The target is the major tail protein of an uncultured Caudovirales phage, possibly just one domain of it.

Target sequence: MSVICGAIASNILISCDTPMQGGTRDRAVIFNFDDISSLVFDAVNINTVEDIVLAAGKLAYQIDGKNNSIAPKASMVKVGFNNMFDHSVMMKGFDISPEIKEQLNSMKDGRFVIITENYFKGVAGNASFEIYGLTTGLEMSVLERDPNNADTQGAFDFTFTTINNKEPRLPNSLFITSYAASKAVVDSLL

Starting nanobody (both chains are numbered sequentially): QVQLVESGGGLVQAGGSLRLSCAASRRDPGLSQMAWFRQAPGKEREFVAKILWKKGRPTYGDSVKGRFTISRDNAEYLVYLQMDSLKPEDTAVYYCAAFLVEIEGGRIVQNVYWGQGTQVTVSS

This is the structural model for those sequences.
Amino acid sequence: MSVICGAIASNILISCDTPMQGGTRDRAVIFNFDDISSLVFDAVNINTVEDIVLAAGKLAYQIDGKNNSIAPKASMVKVGFNNMFDHSVMMKGFDISPEIKEQLNSMKDGRFVIITENYFKGVAGNASFEIYGLTTGLEMSVLERDPNNADTQGAFDFTFTTINNKEPRLPNSLFITSYAASKAVVDSLL
Amino acid sequence: QVQLVESGGGLVQAGGSLRLSCAASRRDPGLSQMAWFRQAPGKEREFVAKILWKKGRPTYGDSVKGRFTISRDNAEYLVYLQMDSLKPEDTAVYYCAAFLVEIEGGRIVQNVYWGQGTQVTVSS
């Protein structure tokens, strides 16, 4: 039986056994949106992704941060007649080497997907990994550096957002059977 | 459009076996997985089993794990559901589903195509 849009269909409950825990790990995985070769969604719940495969010869890349330097978020936004979602991942603290500048210059016009890892695992790890920009891609919306800013110590700050194409859903969970199996999917992209 | 045709349903006694098959009308490069669902009268459609198209990895619903086996013939675009140790509770219309991941308007979309269903009846 199909679910009617605009309705609640089940309880929203709190588990005493798995209390919420905020925060994300200081590590993310990023890849080019156009490199996606296949996706496997859960057959029942499209909010869960079980596998991602990139095109032959394409890889994802790791972004390391410190002190909460990777800050993902999602917000509902109205686009015409529809409620859609902005996905956003803010990042800071990157060095200023010519190699990093070359990467940032090449990324300013691209579309990306970012996988982050929460400290909160959920049930069996089903809340650990989240995918930002999965179906529409994230674009760099902020890239700035102020050498004299003592708060950032002169590091690069940049933000990826769904600038031109909003997402239809909240960030997907990446999950298959367990935390370990899900981590293996993420690691297979690198 | 992909059209799916199920076959192999029928009447069987409890403890017996049946093999369902599902044929896709055409090859589609966006096919990510195929699945079987079932629906008994007055009940919600229930996930039974799925198989990743490229990798061949199966996944089963809890109520059928250990009794049912899903498999595929990659070259012929066929998927099978071997149902063993059947129980009266397995009586339902079984539907084949194909999950296609496509690009529409610059975004990724999943489209699901359903077969017409095949009746499986397990008598006690």
């Amino acid at each position: 039986m199909s679910v009617i849009c605009g309705a609640i269909a089940s309880n929203i409950l709190i588990s005493c056994d798995t209390p919420m825990q905020g925060g994300t790990r200081d590590r993310a995985v990023i890849f080019n949106f156009d490199d996606i070769s296949s996706l496997v969604f859960d057959a029942v719940n499209i909010n869960t992704v079980e596998d991602i495969v990139l095109a032959a010869g394409k890889l994802a890349y790791q972004i390391d941060g410190k002190n909460n330097s990777i800050a993902p978020k999602a917000s509902m936004v109205k686009v015409g007649f529809n409620n859609m979602f902005d996905h956003s991942v803010m990042m800071k603290g990157f060095d200023i080497s010519p190699e990093i500048k070359e990467q940032l210059n090449s990324m300013k016009d691209g579309r990306f997907v970012i996988i982050t890892e929460n400290y909160f695992k959920g049930v069996a790890g089903n809340a650990s990994f989240e995918i930002y920009g999965l179906t529409t891609g994230l674009e760099m919306s902020v890239l700035e550096r102020d050498p004299n800013n003592a708060d950032t110590q002169g590091a690069f700050d940049f933000t990826f957002t769904t600038i031109n194409n909003k997402e239809p859903r909240l960030p997907n969970s990446l999950f298959i059977t367990s935390y370990a199996a899900s981590k293996a999917v993420v690691d297979s992209l690198l | 459009q992909v059209q799916l045709v199920e076959s192999g349903g029928g009447l069987v006694q409890a403890g017996g076996s049946l093999r369902l098959s599902c044929a896709a009308s055409r090859r589609d490069p966006g096919l990510s997985q195929m699945a079987w669902f079932r629906q008994a009268p007055g009940k919600e459609r229930e996930f039974v089993a799925k198989i990743l198209w490229k990798k061949g990895r199966p996944t089963y619903g809890d109520s059928v794990k250990g009794r049912f086996t899903i498999s595929r013939d990659n070259a012929e675009y066929l998927v099978y559901l071997q149902m063993d140790s059947l129980k009266p509770e397995d009586t339902a219309v079984y539907y084949c589903a194909a999950f296609l991941v496509e690009i529409e308007g610059g975004r990724i979309v999943q489209n699901v195509y359903w077969g017409q269903g095949t009746q499986v009846t397990v008598s006690s």

All structures and binding effects here are computed rather than measured, so they may be mistaken.

## Mutant 1: G106L

On this prediction, G106L would make binding much weaker. Gly106, in the binder's CDR3, hydrogen-bonds through its backbone to target Arg111. With leucine there, the model cannot place the nanobody reliably. Glycine allows tight turns and close approaches, so the loop may need that freedom here. The starting sequence remains the working design.

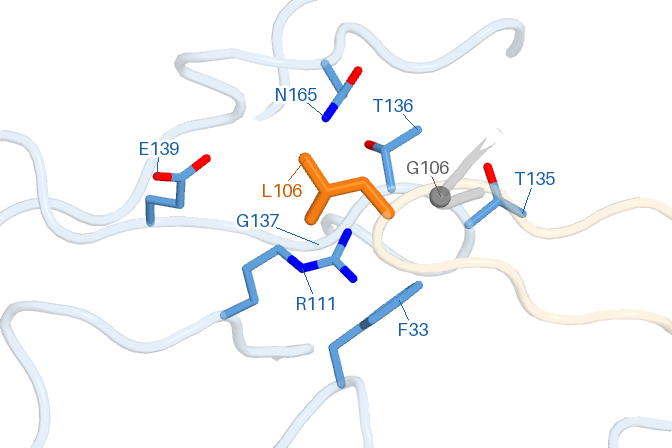
G106L overlaid on the earlier pose near Arg111, Thr135 and Thr136, with the old side chain gray, the new one orange and target residues blue. Here and below, any dashes link polar atoms that lie close in one sampled model; a bond that most other predictions lack is treated as absent in the text.

## Mutant 2: F99L

Predicted affinity after F99L is sharply reduced. Phe99 in CDR3 rests against target Ala43, while the leucine mutant has no dependable docking position. Leucine is also hydrophobic, but it may lack the broad, flat face needed to cover a small alanine or support the loop. Phe99 stays.

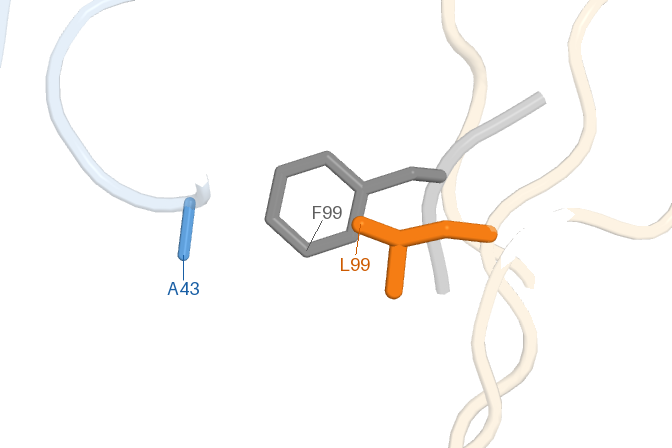
F99L beside target Ala43.

## Mutant 3: Q110N

The modelled interface with Q110N is likely worse than the working design's. Gln110 in CDR3 lies against target Phe41, and the mutant's placement is uncertain. Asparagine keeps the amide but is one methylene shorter, so it may not cover the ring as well. The change is dropped.

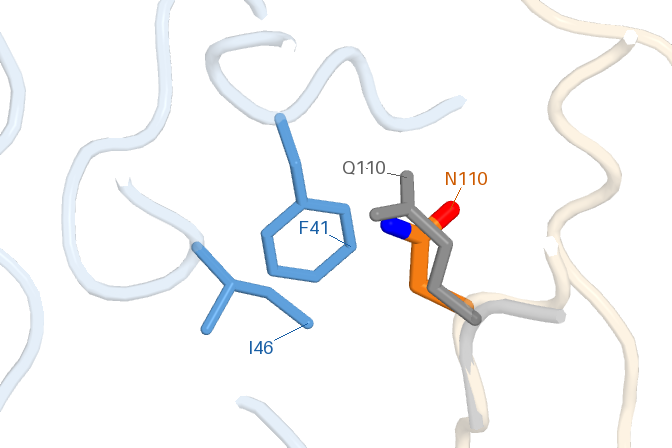
Q110N near target Phe41 and Ile46.

## Mutant 4: R57S

Predicted binding by the R57S mutant surpasses that of the working design. Arg57 in CDR2 only grazes target Ile176, and serine makes no lasting contact, so no new interaction explains the gain. Perhaps it helps to remove a long, charged side chain that has no partner on the target. R57S joins the working design.

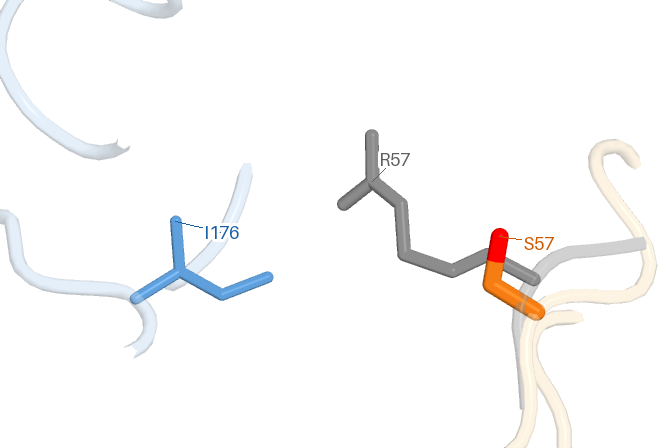
R57S near target Ile176.

## Mutant 5: F99M

Grafting F99M onto the working design is expected to loosen its grip greatly. In place of the Phe99 contact with target Ala43, there is no trustworthy pose. Both branched leucine and flexible methionine fall short, suggesting that the ring's shape matters beyond its hydrophobicity. Phe99 is kept.

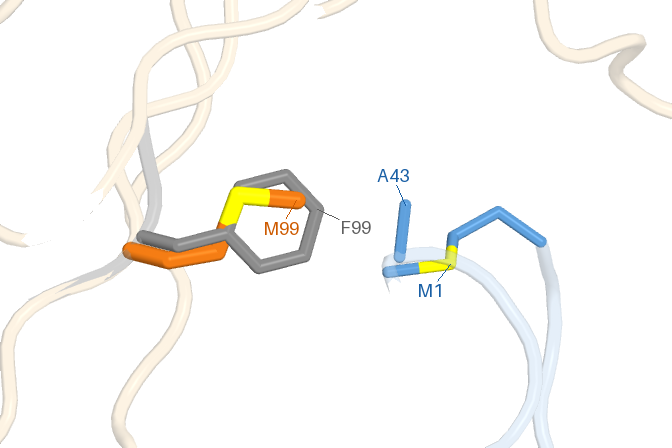
F99M with target Ala43 and Met1.

## Mutant 6: Q33L

The model says Q33L would make binding weaker. Gln33 in CDR1 hydrogen-bonds to the backbone of target Phe41. Leucine's side chain cannot do that, and it only brushes Val40, Phe41 and Ala43. Binder Lys50 gains a salt bridge with target Asp42, but evidently not enough to compensate. This spot appears to need a polar partner for the backbone, so Gln33 stays.

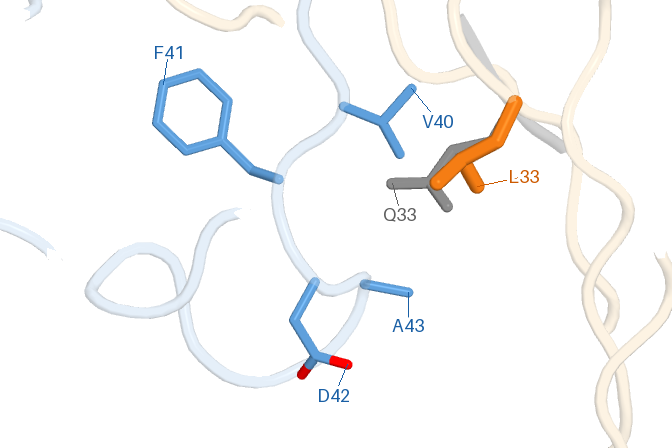
Q33L beside target Val40, Phe41, Asp42 and Ala43.

## Mutant 7: I108S

Computed affinity after I108S is greatly reduced. Ile108 in CDR3 nestles against target Phe33, Ile36, Leu39 and Thr135, and forms a backbone-to-backbone hydrogen bond with Thr135. The serine mutant finds no convincing pose. A small polar side chain would leave this mostly hydrophobic patch uncovered, probably costing the loop its anchor. The change is discarded.

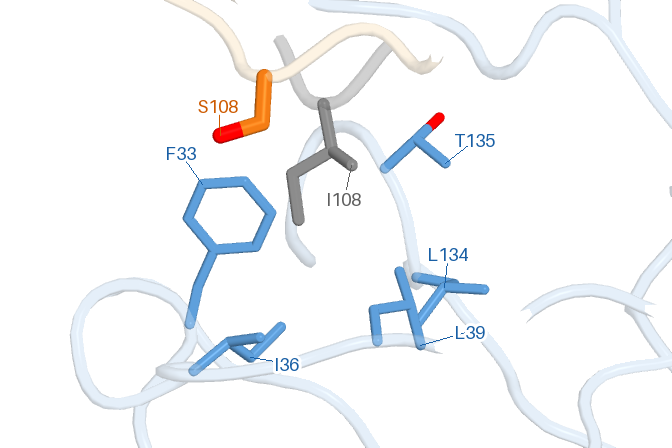
I108S overlaid on the earlier pose among target Phe33, Ile36, Leu39 and Thr135.

## Mutant 8: S32R and K55R

With S32R and K55R together, the predicted interface is likely far worse than the working design's. Ser32 in CDR1 lightly contacts target Leu39 and Val40, while Lys55 in CDR2 forms a salt bridge with target Asp51. The mutant cannot be docked with confidence. Arginine could crowd position 32 or alter the bridge's geometry at 55, but the two effects cannot be separated. Neither change is kept.

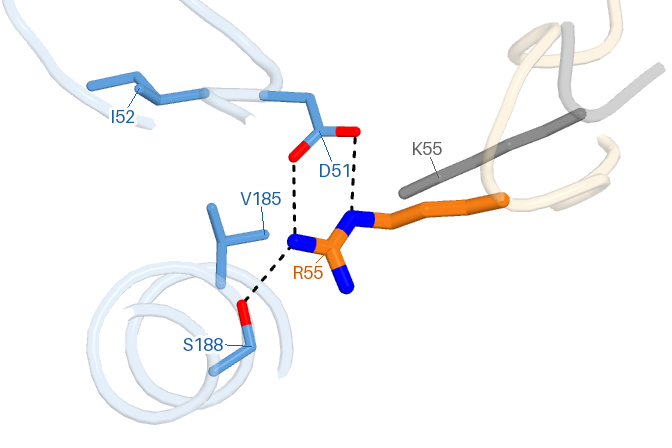
K55R near target Asp51 and Ile52.

## Mutant 9: S32I and I108F

Modelled binding by the mutant carrying S32I and I108F trails the working design by a wide margin. Both add bulk, one where Ser32 skims target Leu39 and Val40, the other where Ile108 sits against Phe33, Ile36, Leu39 and Thr135. No reliable pose emerges. Crowding around Leu39 is plausible, though either change or both could be responsible. Both are dropped.

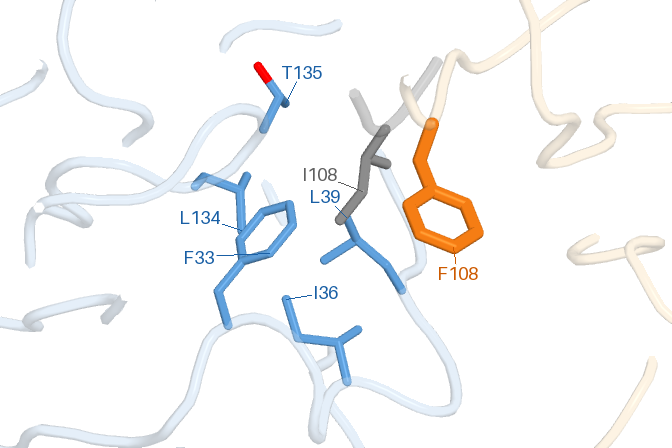
I108F overlaid on the earlier pose with target Phe33, Ile36, Leu39 and Thr135.

## Mutant 10: I103R

Adding I103R to the working design is predicted to improve its grip. Ile103 in CDR3 has no consistent contact with the target. Arginine lies along target Asp34, forms a salt bridge with it, and hydrogen-bonds to the backbones of Phe33 and Ile36. Its long reach, positive charge and multiple hydrogen-bond donors seem well suited to this short acidic helix. I103R is carried forward alongside R57S.

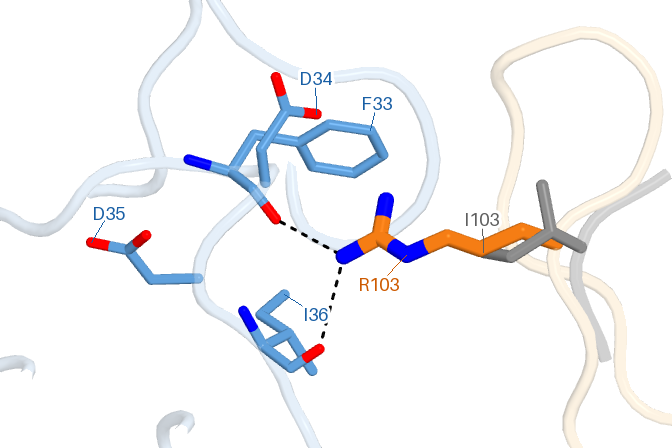
I103R beside target Phe33, Asp34, Asp35 and Ile36.

## Mutant 11: I108S with Arg103 present

On this prediction, I108S would again make binding far weaker. Ile108 still holds target Phe33, Ile36, Leu39 and Thr135, and serine again leaves the docking unresolved. The polar contacts available to Arg103 apparently cannot replace the hydrophobic packing next door. Ile108 remains.

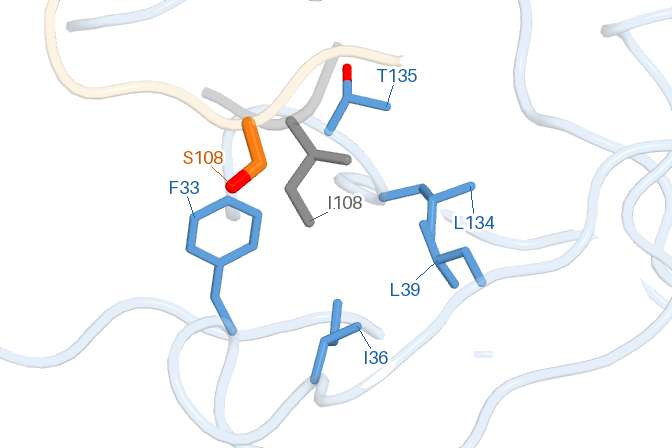
I108S overlaid on the earlier pose near target Phe33, Ile36, Leu39, Leu134 and Thr135.

## Mutant 12: R107S

Expected affinity after R107S is about unchanged. Arg107 in CDR3 leans on target Thr136, whereas serine makes only glancing contact with Phe33, Thr135 and Thr136. The arginine side chain thus seems to add little, even though it sits between two sensitive positions. With no clear gain, the working design keeps Arg107.

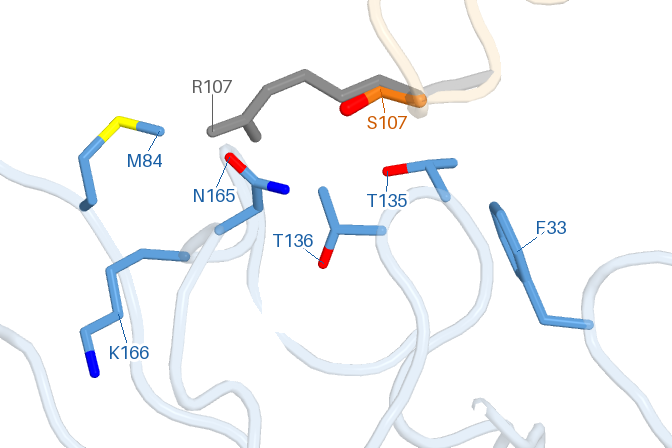
R107S near target Phe33, Thr135 and Thr136.

## Mutant 13: Q110P

The computed interface with Q110P is likely poorer than the working design's. Proline keeps Gln110's contact with target Phe41 and adds Ile46, but binder Arg103 loses its salt bridge with target Asp34. Proline restricts the backbone and may shift CDR3, so extra local packing could come at a cost elsewhere in the loop. Gln110 stays.

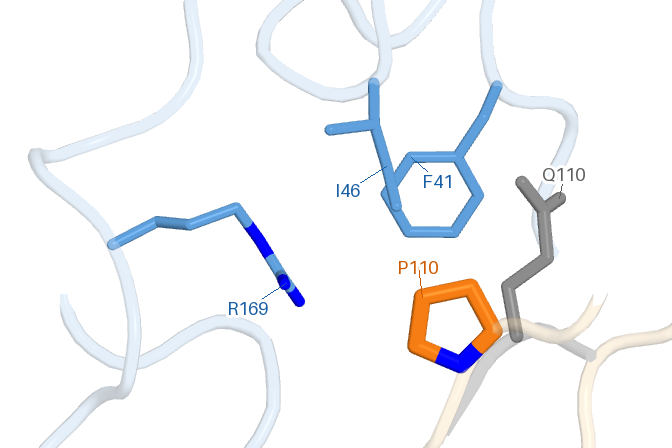
Q110P beside target Phe41 and Ile46.

## Mutant 14: G30S and L52F

Predicted binding by the mutant with G30S and L52F exceeds that of the working design. Position 30 in CDR1 makes no stable target contact as either glycine or serine. In CDR2, Leu52 touches only target Val40, while phenylalanine spreads across Val40, Asp51 and Val53.

Three hydrogen bonds also appear: binder Ser32 to the backbone of target Leu39, Lys50 to the backbone of Phe41, and Lys54 to Ser37. Binder Arg45 loses contact with target Met1, and Phe47 with Val44. The larger ring may seat the nanobody better on these strands, but Ser30 could also help by shaping CDR1, so neither gets sole credit. Both join the working design.

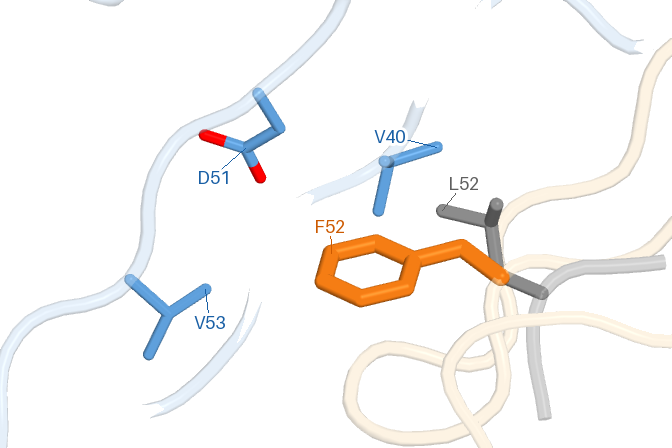
L52F with target Val40, Asp51 and Val53.

## Mutant 15: I108R

Putting I108R into the working design is expected to loosen its grip severely. Ile108's fit against target Phe33, Ile36, Leu39 and Thr135 gives way to an undetermined pose. Arginine has ample size, but burying its charge against these side chains is probably costly. The change is rejected.

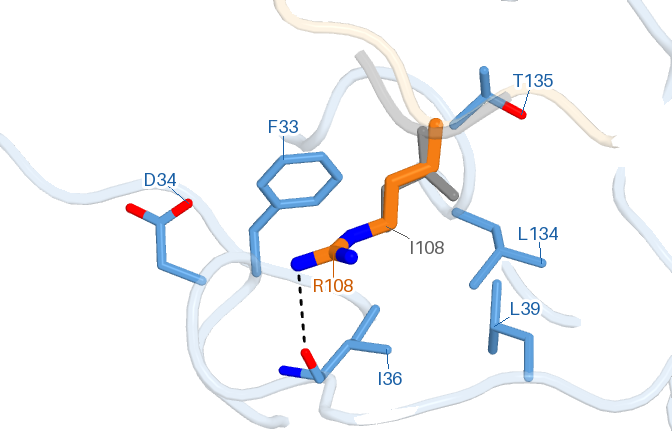
I108R among target Phe33, Asp34, Ile36, Leu39 and Thr135.

## Mutant 16: I108F

The model says I108F alone would make binding weaker. Phenylalanine keeps isoleucine's contacts with target Phe33, Ile36, Leu39 and Thr135, including the backbone hydrogen bond, but its neighbors pay. Binder Ser32 loses its bond to Leu39. Arg103 loses its bond to Phe33 and its packing on Asp34, and comes close to the like-charged target Arg111. Binder Lys54 does gain a bond to the Ser37 backbone.

The ring seems chemically suitable but too bulky. This loss is milder than in mutant 9, but the background also differs, so S32I cannot be singled out for the gap. Ile108 stays.

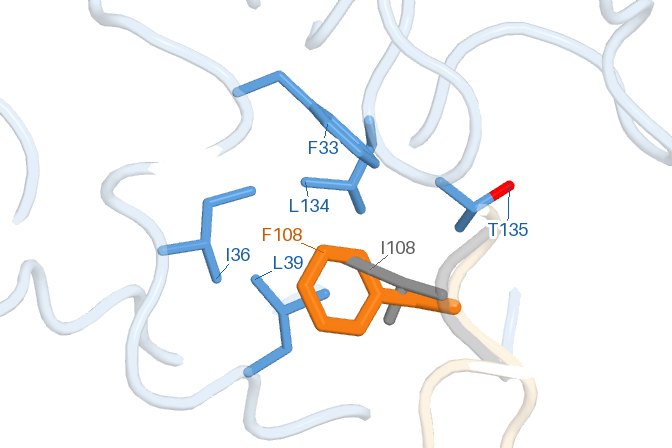
I108F against target Phe33, Ile36, Leu39 and Thr135.

## What this target wants

The best design overall carries G30S, L52F, R57S and I103R. It docks confidently in the model and is predicted to bind far better than the start.

Final sequence: QVQLVESGGGLVQAGGSLRLSCAASRRDPSLSQMAWFRQAPGKEREFVAKIFWKKGSPTYGDSVKGRFTISRDNAEYLVYLQMDSLKPEDTAVYYCAAFLVEREGGRIVQNVYWGQGTQVTVSS

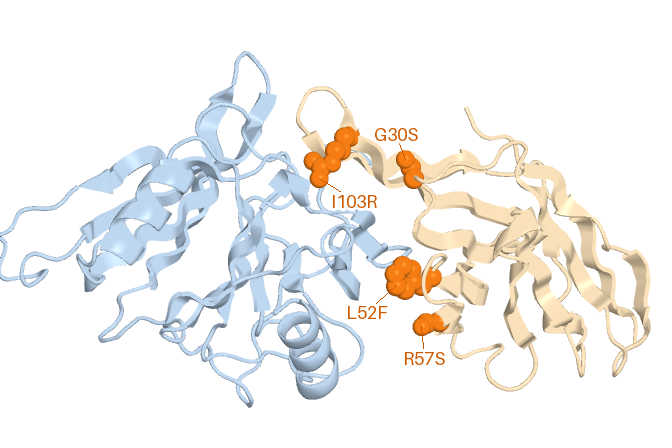
The whole final complex, with the target pale blue, the binder pale orange and the side chains changed from the start as orange spheres.

The predictions favor a medium-sized hydrophobic anchor, Ile108, on the patch formed by target Phe33, Ile36, Leu39 and Thr135. Around it in CDR3, they favor glycine at 106, a long positive side chain at 103 for target Asp34, an aromatic ring at 99 over Ala43, and glutamine at 110 against Phe41. Position 107 tolerates serine.

Along the target's strands, the favored design pairs hydrogen bonds with packing. Binder Ser32 bonds to the Leu39 backbone, Gln33 and Lys50 to the Phe41 backbone, and Lys54 to Ser37. Lys50 and Lys55 meet the acidic Glu50 and Asp51, while Phe52, tested only with Ser30, covers Val40 and Val53. At 57, serine is preferred to an unpartnered arginine.

The predictions argue against small polar, charged or oversized residues at 108, aliphatic replacements at 99, leucine at 33 or 106, and asparagine or proline at 110. Enlarging Ser32 also looks risky, though it was only tried alongside other changes.